The target, a DUF38 domain-containing protein from Didymodactylos carnosus: MYLDYLITWSNVKKIMFDDALMVYGAIPSNVLLESIKRVMNTLETMQLDAQNLIELFDNKEIKLDKVEYIKITRNDDDCHPITFKFTQQLCDLLPKLKQLHICSIRSSDEALLIISSFHQQLTYIQLRSGFELFTKDFLVNLEDNTLRCRIDYNGLGLSVWCG

The starting design, an 89-residue minibinder: MTVTDVLSSTDDFVQSQPDVSSDDKAEAKDLVSKLKDQIANPESFDKDLYKGYLKDLMKLLVKIVKDTGKGKNEIGEKFVALAIILQQA

Co-folded model of the target and the binder:
Amino acid sequence: MYLDYLITWSNVKKIMFDDALMVYGAIPSNVLLESIKRVMNTLETMQLDAQNLIELFDNKEIKLDKVEYIKITRNDDDCHPITFKFTQQLCDLLPKLKQLHICSIRSSDEALLIISSFHQQLTYIQLRSGFELFTKDFLVNLEDNTLRCRIDYNGLGLSVWCG
Amino acid sequence: MTVTDVLSSTDDFVQSQPDVSSDDKAEAKDLVSKLKDQIANPESFDKDLYKGYLKDLMKLLVKIVKDTGKGKNEIGEKFVALAIILQQA
């Protein structure tokens, strides 16, 4: 096993953080921004906390043109609401996004907004909640019959295949 | 840069910072030494310890930037490199 390999920034395609690391050692926005600038032309897969992601929305220098998968973690104590503005800013930042995973969904309205905003653009959406949000009653409220959905984790999760 | 180069560069940077506490400097040196020992001894490599030391070093770098407000670019580069190393471990 060769552990002392050469690290090449121009080939970085994936940055994922352990959820525990994001909770206990949240990345300061300035550290994150400079790191993203180094890899933004090659990055395809990423995981970020929602607070860090919102801070990227304000930076005109950042376009993540190759990112096709993002997992968005949300801290229970400081989670910003998922609004229509958020969904538009996410599309602007990640124009090639195909798969979206969002944690800590807090209401049916929030889940439906995400699905309605992205189902025509993405191939896959995964939502997680801290309580049994995703029930058969939730599925009745989905009006788009072209979506294939699976309730996961006893109603704590929803998988949506969009196309 | 190799993984060892990133680790040495990280330690050197932390040690050179006048505003970093002696406790944090000692911790950085200790973590880097332990990581280098894992790399140098593949026959006794412990993946869980290696990942733990990497995570602890990354957390320490974040703390240092928060505490001092300095070294953002240099530490940001080290942090992303360490995240890549952790992902591939």

The site combined an extended loop near the target's N-terminus with a largely hydrophobic surface beside it. Binder M1 and V3 made backbone hydrogen bonds with target I7 and Y5, binder T2 and T4 hydrogen-bonded to target D4, and binder I39 and F45 covered target L3. The binder's fourth helix lay across target Y5, I7, W9, V12, M16, F17, I27 and S35, while its third helix met target D18 and L21. All structures here were predicted, and every binding outcome was computed from them rather than measured.

With F79K+Q88M in the fourth helix, the binder's predicted affinity held roughly steady. Binder F79 had rested against target F17 and I27, whereas the lysine met A26. Methionine at 88 stayed against target Y5 but gave up the glutamine's hydrogen bond, and binder V6 lost contact with target I7. Neither the aromatic ring nor that hydrogen bond seemed essential, though the two substitutions could have offset each other. The starting sequence remained the working design.

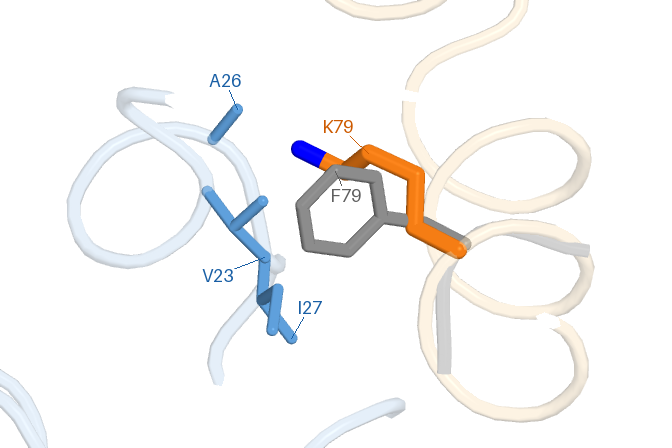
F79K near target V23, A26 and I27, with the old binder laid onto the new pose, the old side chain gray, the new one orange and target residues blue. Dashes in these pictures mark polar contacts in a single prediction; some don't hold up in repeat predictions, and the text doesn't count them.

Next to the working design, the G76L variant was predicted to bind worse, and it was dropped. Binder G76, in the fourth helix, had only grazed target V31, and the leucine variant could not be placed reliably on the target. One reading was that the helix passed too close to the target here to admit a bulky side chain.

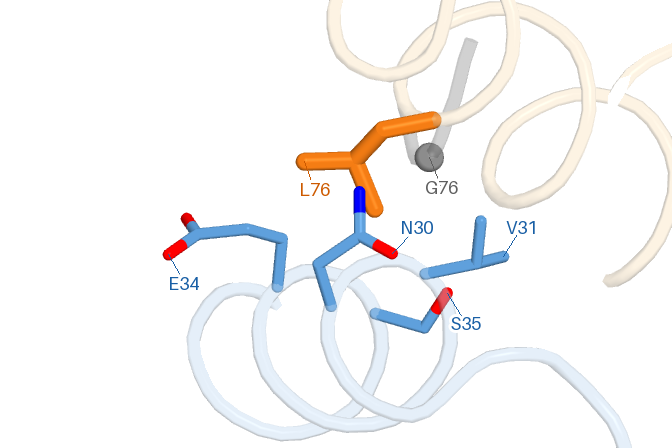
G76L beside target N30, V31, E34 and S35.

When F45L was introduced, modelled binding was essentially unchanged. From this binder loop, leucine lay against target L3 just as phenylalanine had, suggesting that an aliphatic side chain could serve as well as a ring. The working design kept F45.

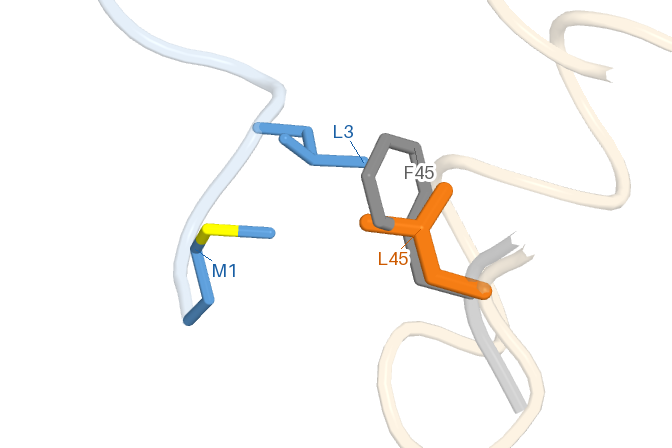
F45L near target M1 and L3, with the old binder superposed on the new pose.

The model suggested that I84A+Q87K hindered recognition of the target. On the fourth helix, binder I84 had contacted target V12, and Q87 had contacted M16 in the target's strand. The variant had no dependable pose. Alanine may have removed useful hydrophobic bulk, or lysine may have been unwelcome near the positive charge of target K14, but the effects could not be separated. Neither substitution was kept.

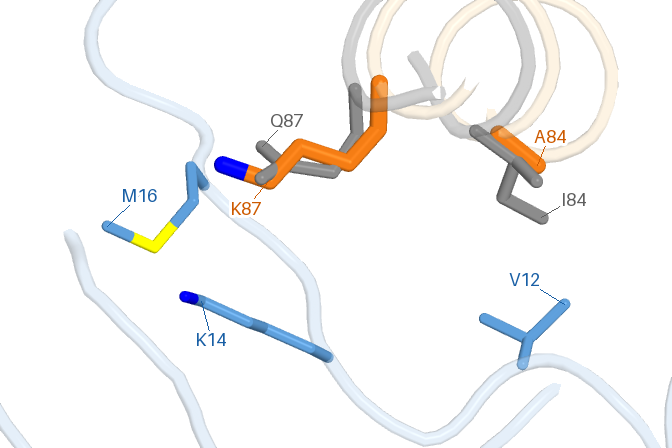
I84A+Q87K with target V12, K14 and M16.

Once the binder carried D12N+F79L, its predicted affinity rose, and this variant became the working design. Position 12, in the first helix, had no consistent target contact with either residue. At 79, leucine retained target I27 and exchanged F17 for A26, perhaps fitting that small aliphatic loop patch better than the rigid ring did. This was the visible change, but an indirect benefit from removing the charge at 12 could not be excluded.

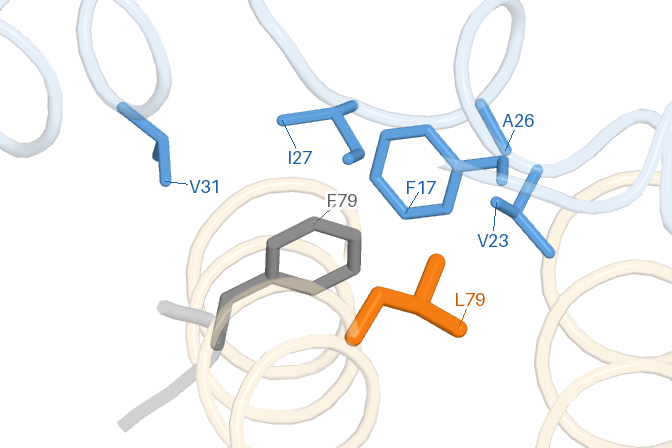
F79L among target F17, V23, A26, I27 and V31.

Compared with the new working design, V80K+Q88V was expected to bind far worse and was discarded. Binder V80 had nestled among target W9, I27 and S35, while Q88 had both leaned on and hydrogen-bonded to target Y5. No trustworthy arrangement emerged for the variant. Burying a charge at 80 was the likelier problem, since an earlier variant had lost the Q88 hydrogen bond without evident cost, although valine at 88 might have added its own penalty.

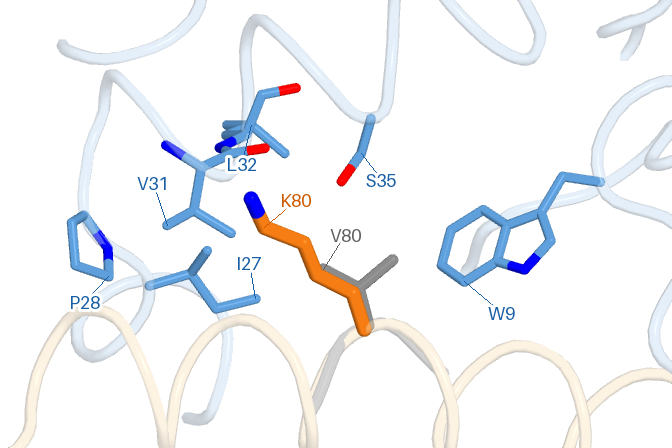
V80K laid onto the earlier design's pose, with target W9, I27, P28, V31, L32 and S35.

Introducing V80A+L86A greatly weakened predicted binding, and the pair was not retained. The pose was again uncertain. Alanine at 80 lacked the branched side chain that had reached target W9, I27 and S35, so it probably left that space underfilled. Binder L86, on the same helix, had made no lasting target contact, but it could have supported the binder's own fold. Both variants at 80 were consistent with a need for nonpolar bulk there, though neither isolated it.

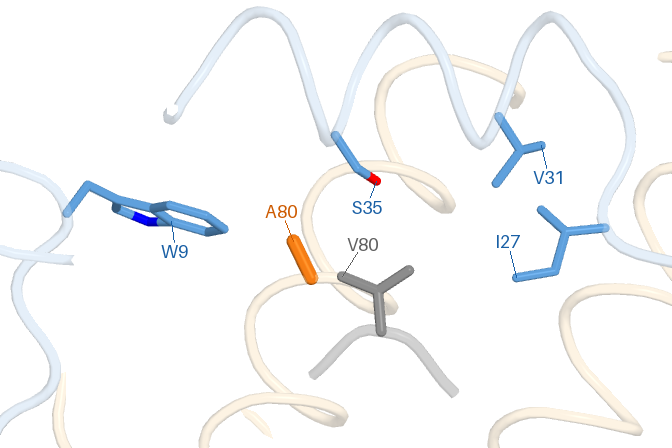
V80A facing target W9, I27, V31 and S35.

According to the model, A81L enhanced recognition of the target. Binder A81, in the fourth helix, had touched target W9 in the starting complex but no longer held a steady contact in the working design. Leucine reached the tryptophan, plausibly shielding more of its broad indole ring from water. As a lone substitution, A81L could be credited with the gain, and it joined the working design.

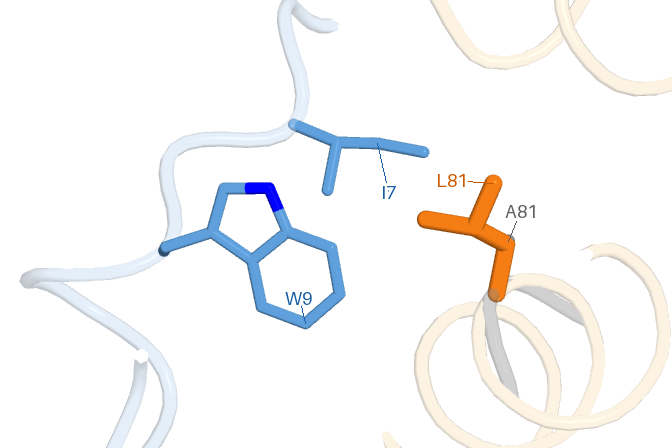
A81L next to target I7 and W9.

With M1P at the binder's N-terminus, computed affinity stayed about level. Proline preserved the backbone hydrogen bond to target I7, which fitted an interaction that depended little on the side chain. Binder T2 lost its contact with target Y5 at no apparent net cost. The working design kept its methionine.

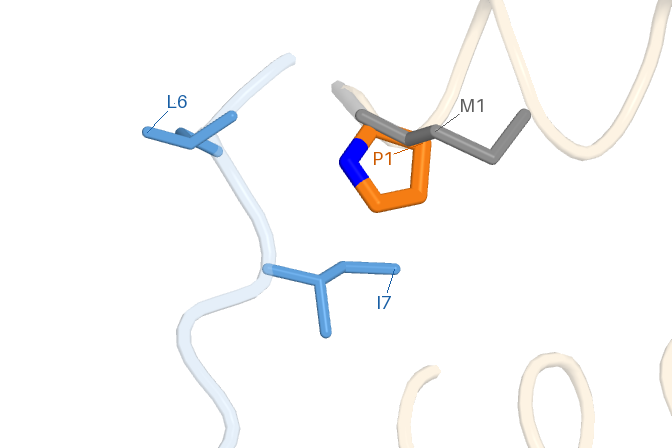
Binder M1P alongside target L6 and I7.

Against the working design, the I84L+I85A variant was predicted to bind worse and was set aside. Leucine at 84 kept target W9 and V12 and added I7. Alanine at 85 still touched target I7 and gained both packing and a backbone hydrogen bond with Y5. Elsewhere, binder V3 and V6 picked up target I7, and binder Y50 hydrogen-bonded to target Y5, while binder T2, V3 and V80 lost their packing against target Y5, D4 and S35, respectively. These mixed changes did not readily explain the decline. The isoleucines may simply have given a closer fit, a reminder that new contacts need not make a better interface.

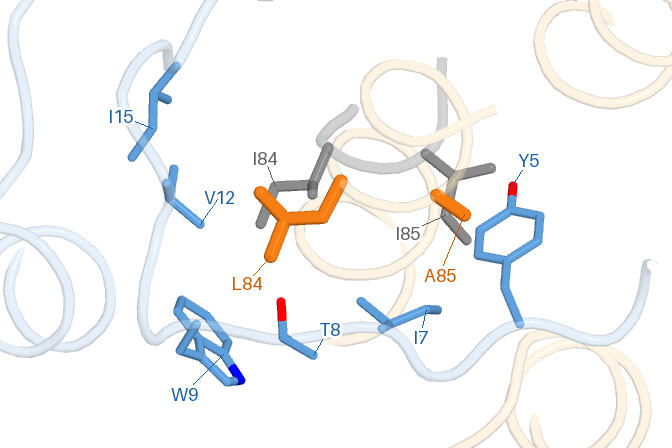
I84L+I85A with target Y5, I7, T8, W9, V12 and I15.

When A83N+Q87N was introduced, modelled binding improved, and both substitutions were carried forward. These positions sat one turn apart on the fourth helix, where A83 had contacted target F17 and Q87 had by then shifted to target K14. N83 kept the F17 contact, N87 lay against target M16, and each asparagine hydrogen-bonded to the M16 backbone. Short amide side chains can satisfy the exposed peptide groups of a strand, which offered a likely reason for the gain, although the share owed to each was unknown.

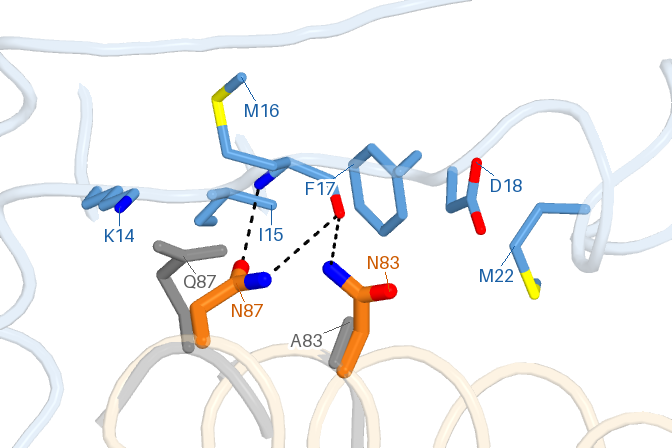
A83N+Q87N beside target K14, I15, M16, F17, D18 and M22.

The model indicated that M1P+Q38M had little effect on recognition, and neither was adopted. Proline again maintained the backbone bond to target I7, and binder T2 gained a contact with target L6. In the second helix, methionine at 38 only skimmed target L3, as glutamine had, so its greater hydrophobicity probably had little surface to act on.

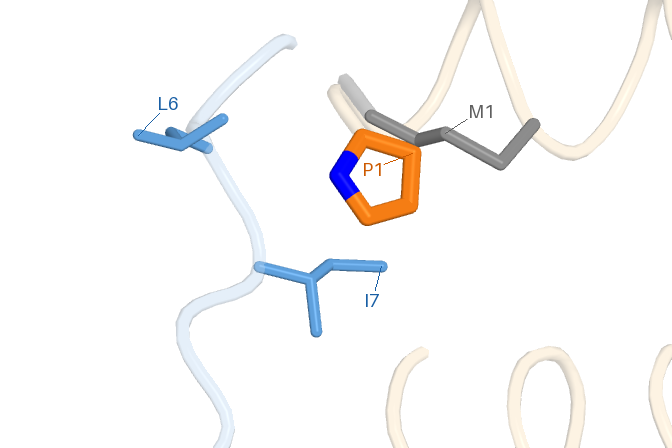
Binder M1P near target L6 and I7.

For a binder carrying F45I+L86M, expected affinity was about the same, and the working design stood. Isoleucine at 45 held on to target L3 but lost the contact that phenylalanine had by then made with target M1. Methionine at 86 just brushed target L21, where leucine had had no regular partner. As with F45L, covering L3 with a hydrophobic group appeared sufficient.

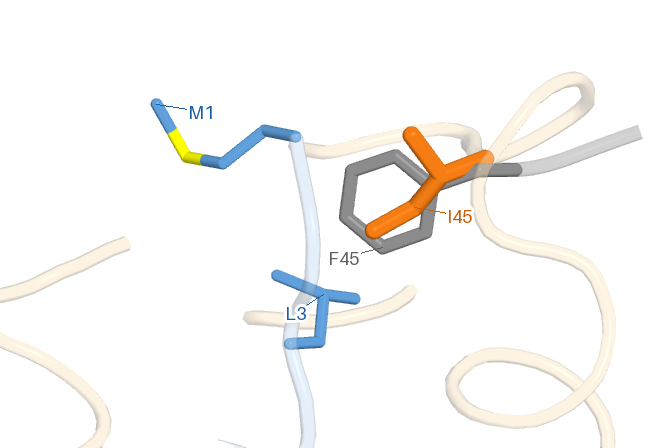
F45I with target M1 and L3.

Next to the working design, the S22D variant was predicted to bind about equally well and was not taken up. Neither residue at this second-helix position engaged the target consistently, so the added charge presumably had nothing there to attract or repel.

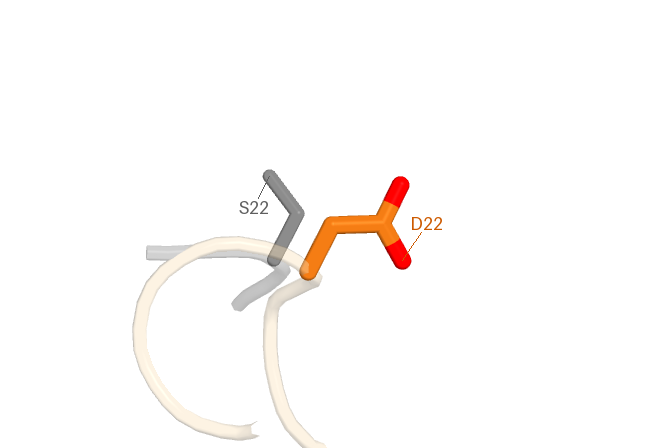
Binder S22D, with no target residue near enough to be drawn.

Introducing K72Q left computed binding essentially unchanged, and the lysine stayed. Both side chains, early in the fourth helix, made only glancing contact with target P28, which suggested that a positive charge mattered little at this edge of the site.

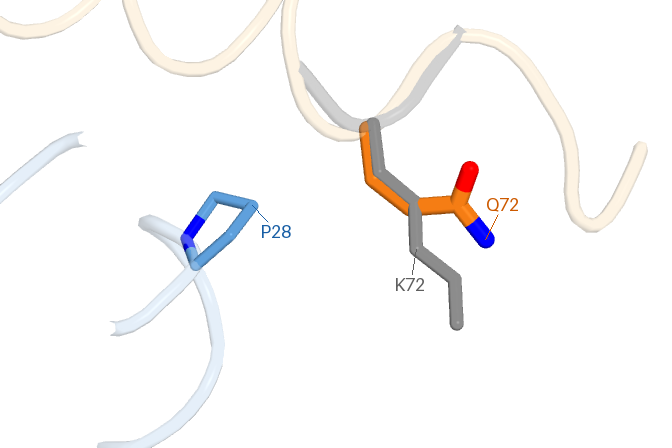
K72Q near target P28.

The best design overall carried D12N+F79L+A81L+A83N+Q87N. Its interface was modelled with confidence, and it was predicted to bind far better than the starting design: MTVTDVLSSTDNFVQSQPDVSSDDKAEAKDLVSKLKDQIANPESFDKDLYKGYLKDLMKLLVKIVKDTGKGKNEIGEKLVLLNIILNQA

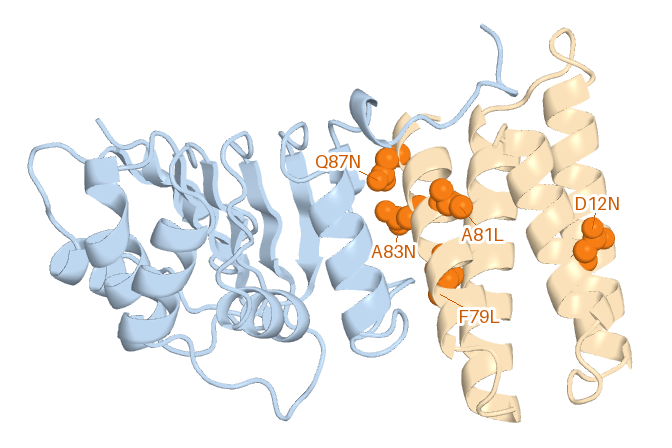
The whole final complex, with the target pale blue, the binder pale orange and side chains that differ from the start shown as orange spheres.

Taken together, the predictions favored a binder that held the target's N-terminal loop and laid a largely hydrophobic helix beside it. Binder residues 1 to 4 supplied hydrogen bonds to target D4, Y5 and I7, through the backbone and the threonine side chains. Binder I39 and position 45 covered target L3, with phenylalanine, leucine or isoleucine all serving at 45.

On the fourth helix, the favored pattern was leucine at 79 against target I27, valine at 80 among target W9, I27 and S35, leucine at 81 over target I7 and W9, and isoleucines at 84 and 85 against target I7, W9, V12 and I15. Asparagines at 83 and 87 provided polar partners for the target's M16 backbone. The side chains tried at binder positions 1, 22, 38 and 72 offered no clear gain. The predictions argued against a bulky residue at 76 and, on the evidence of paired substitutions only, against replacing the isoleucines at 84 and 85, placing lysine at 87 and, most strongly, charging or shrinking the valine at 80.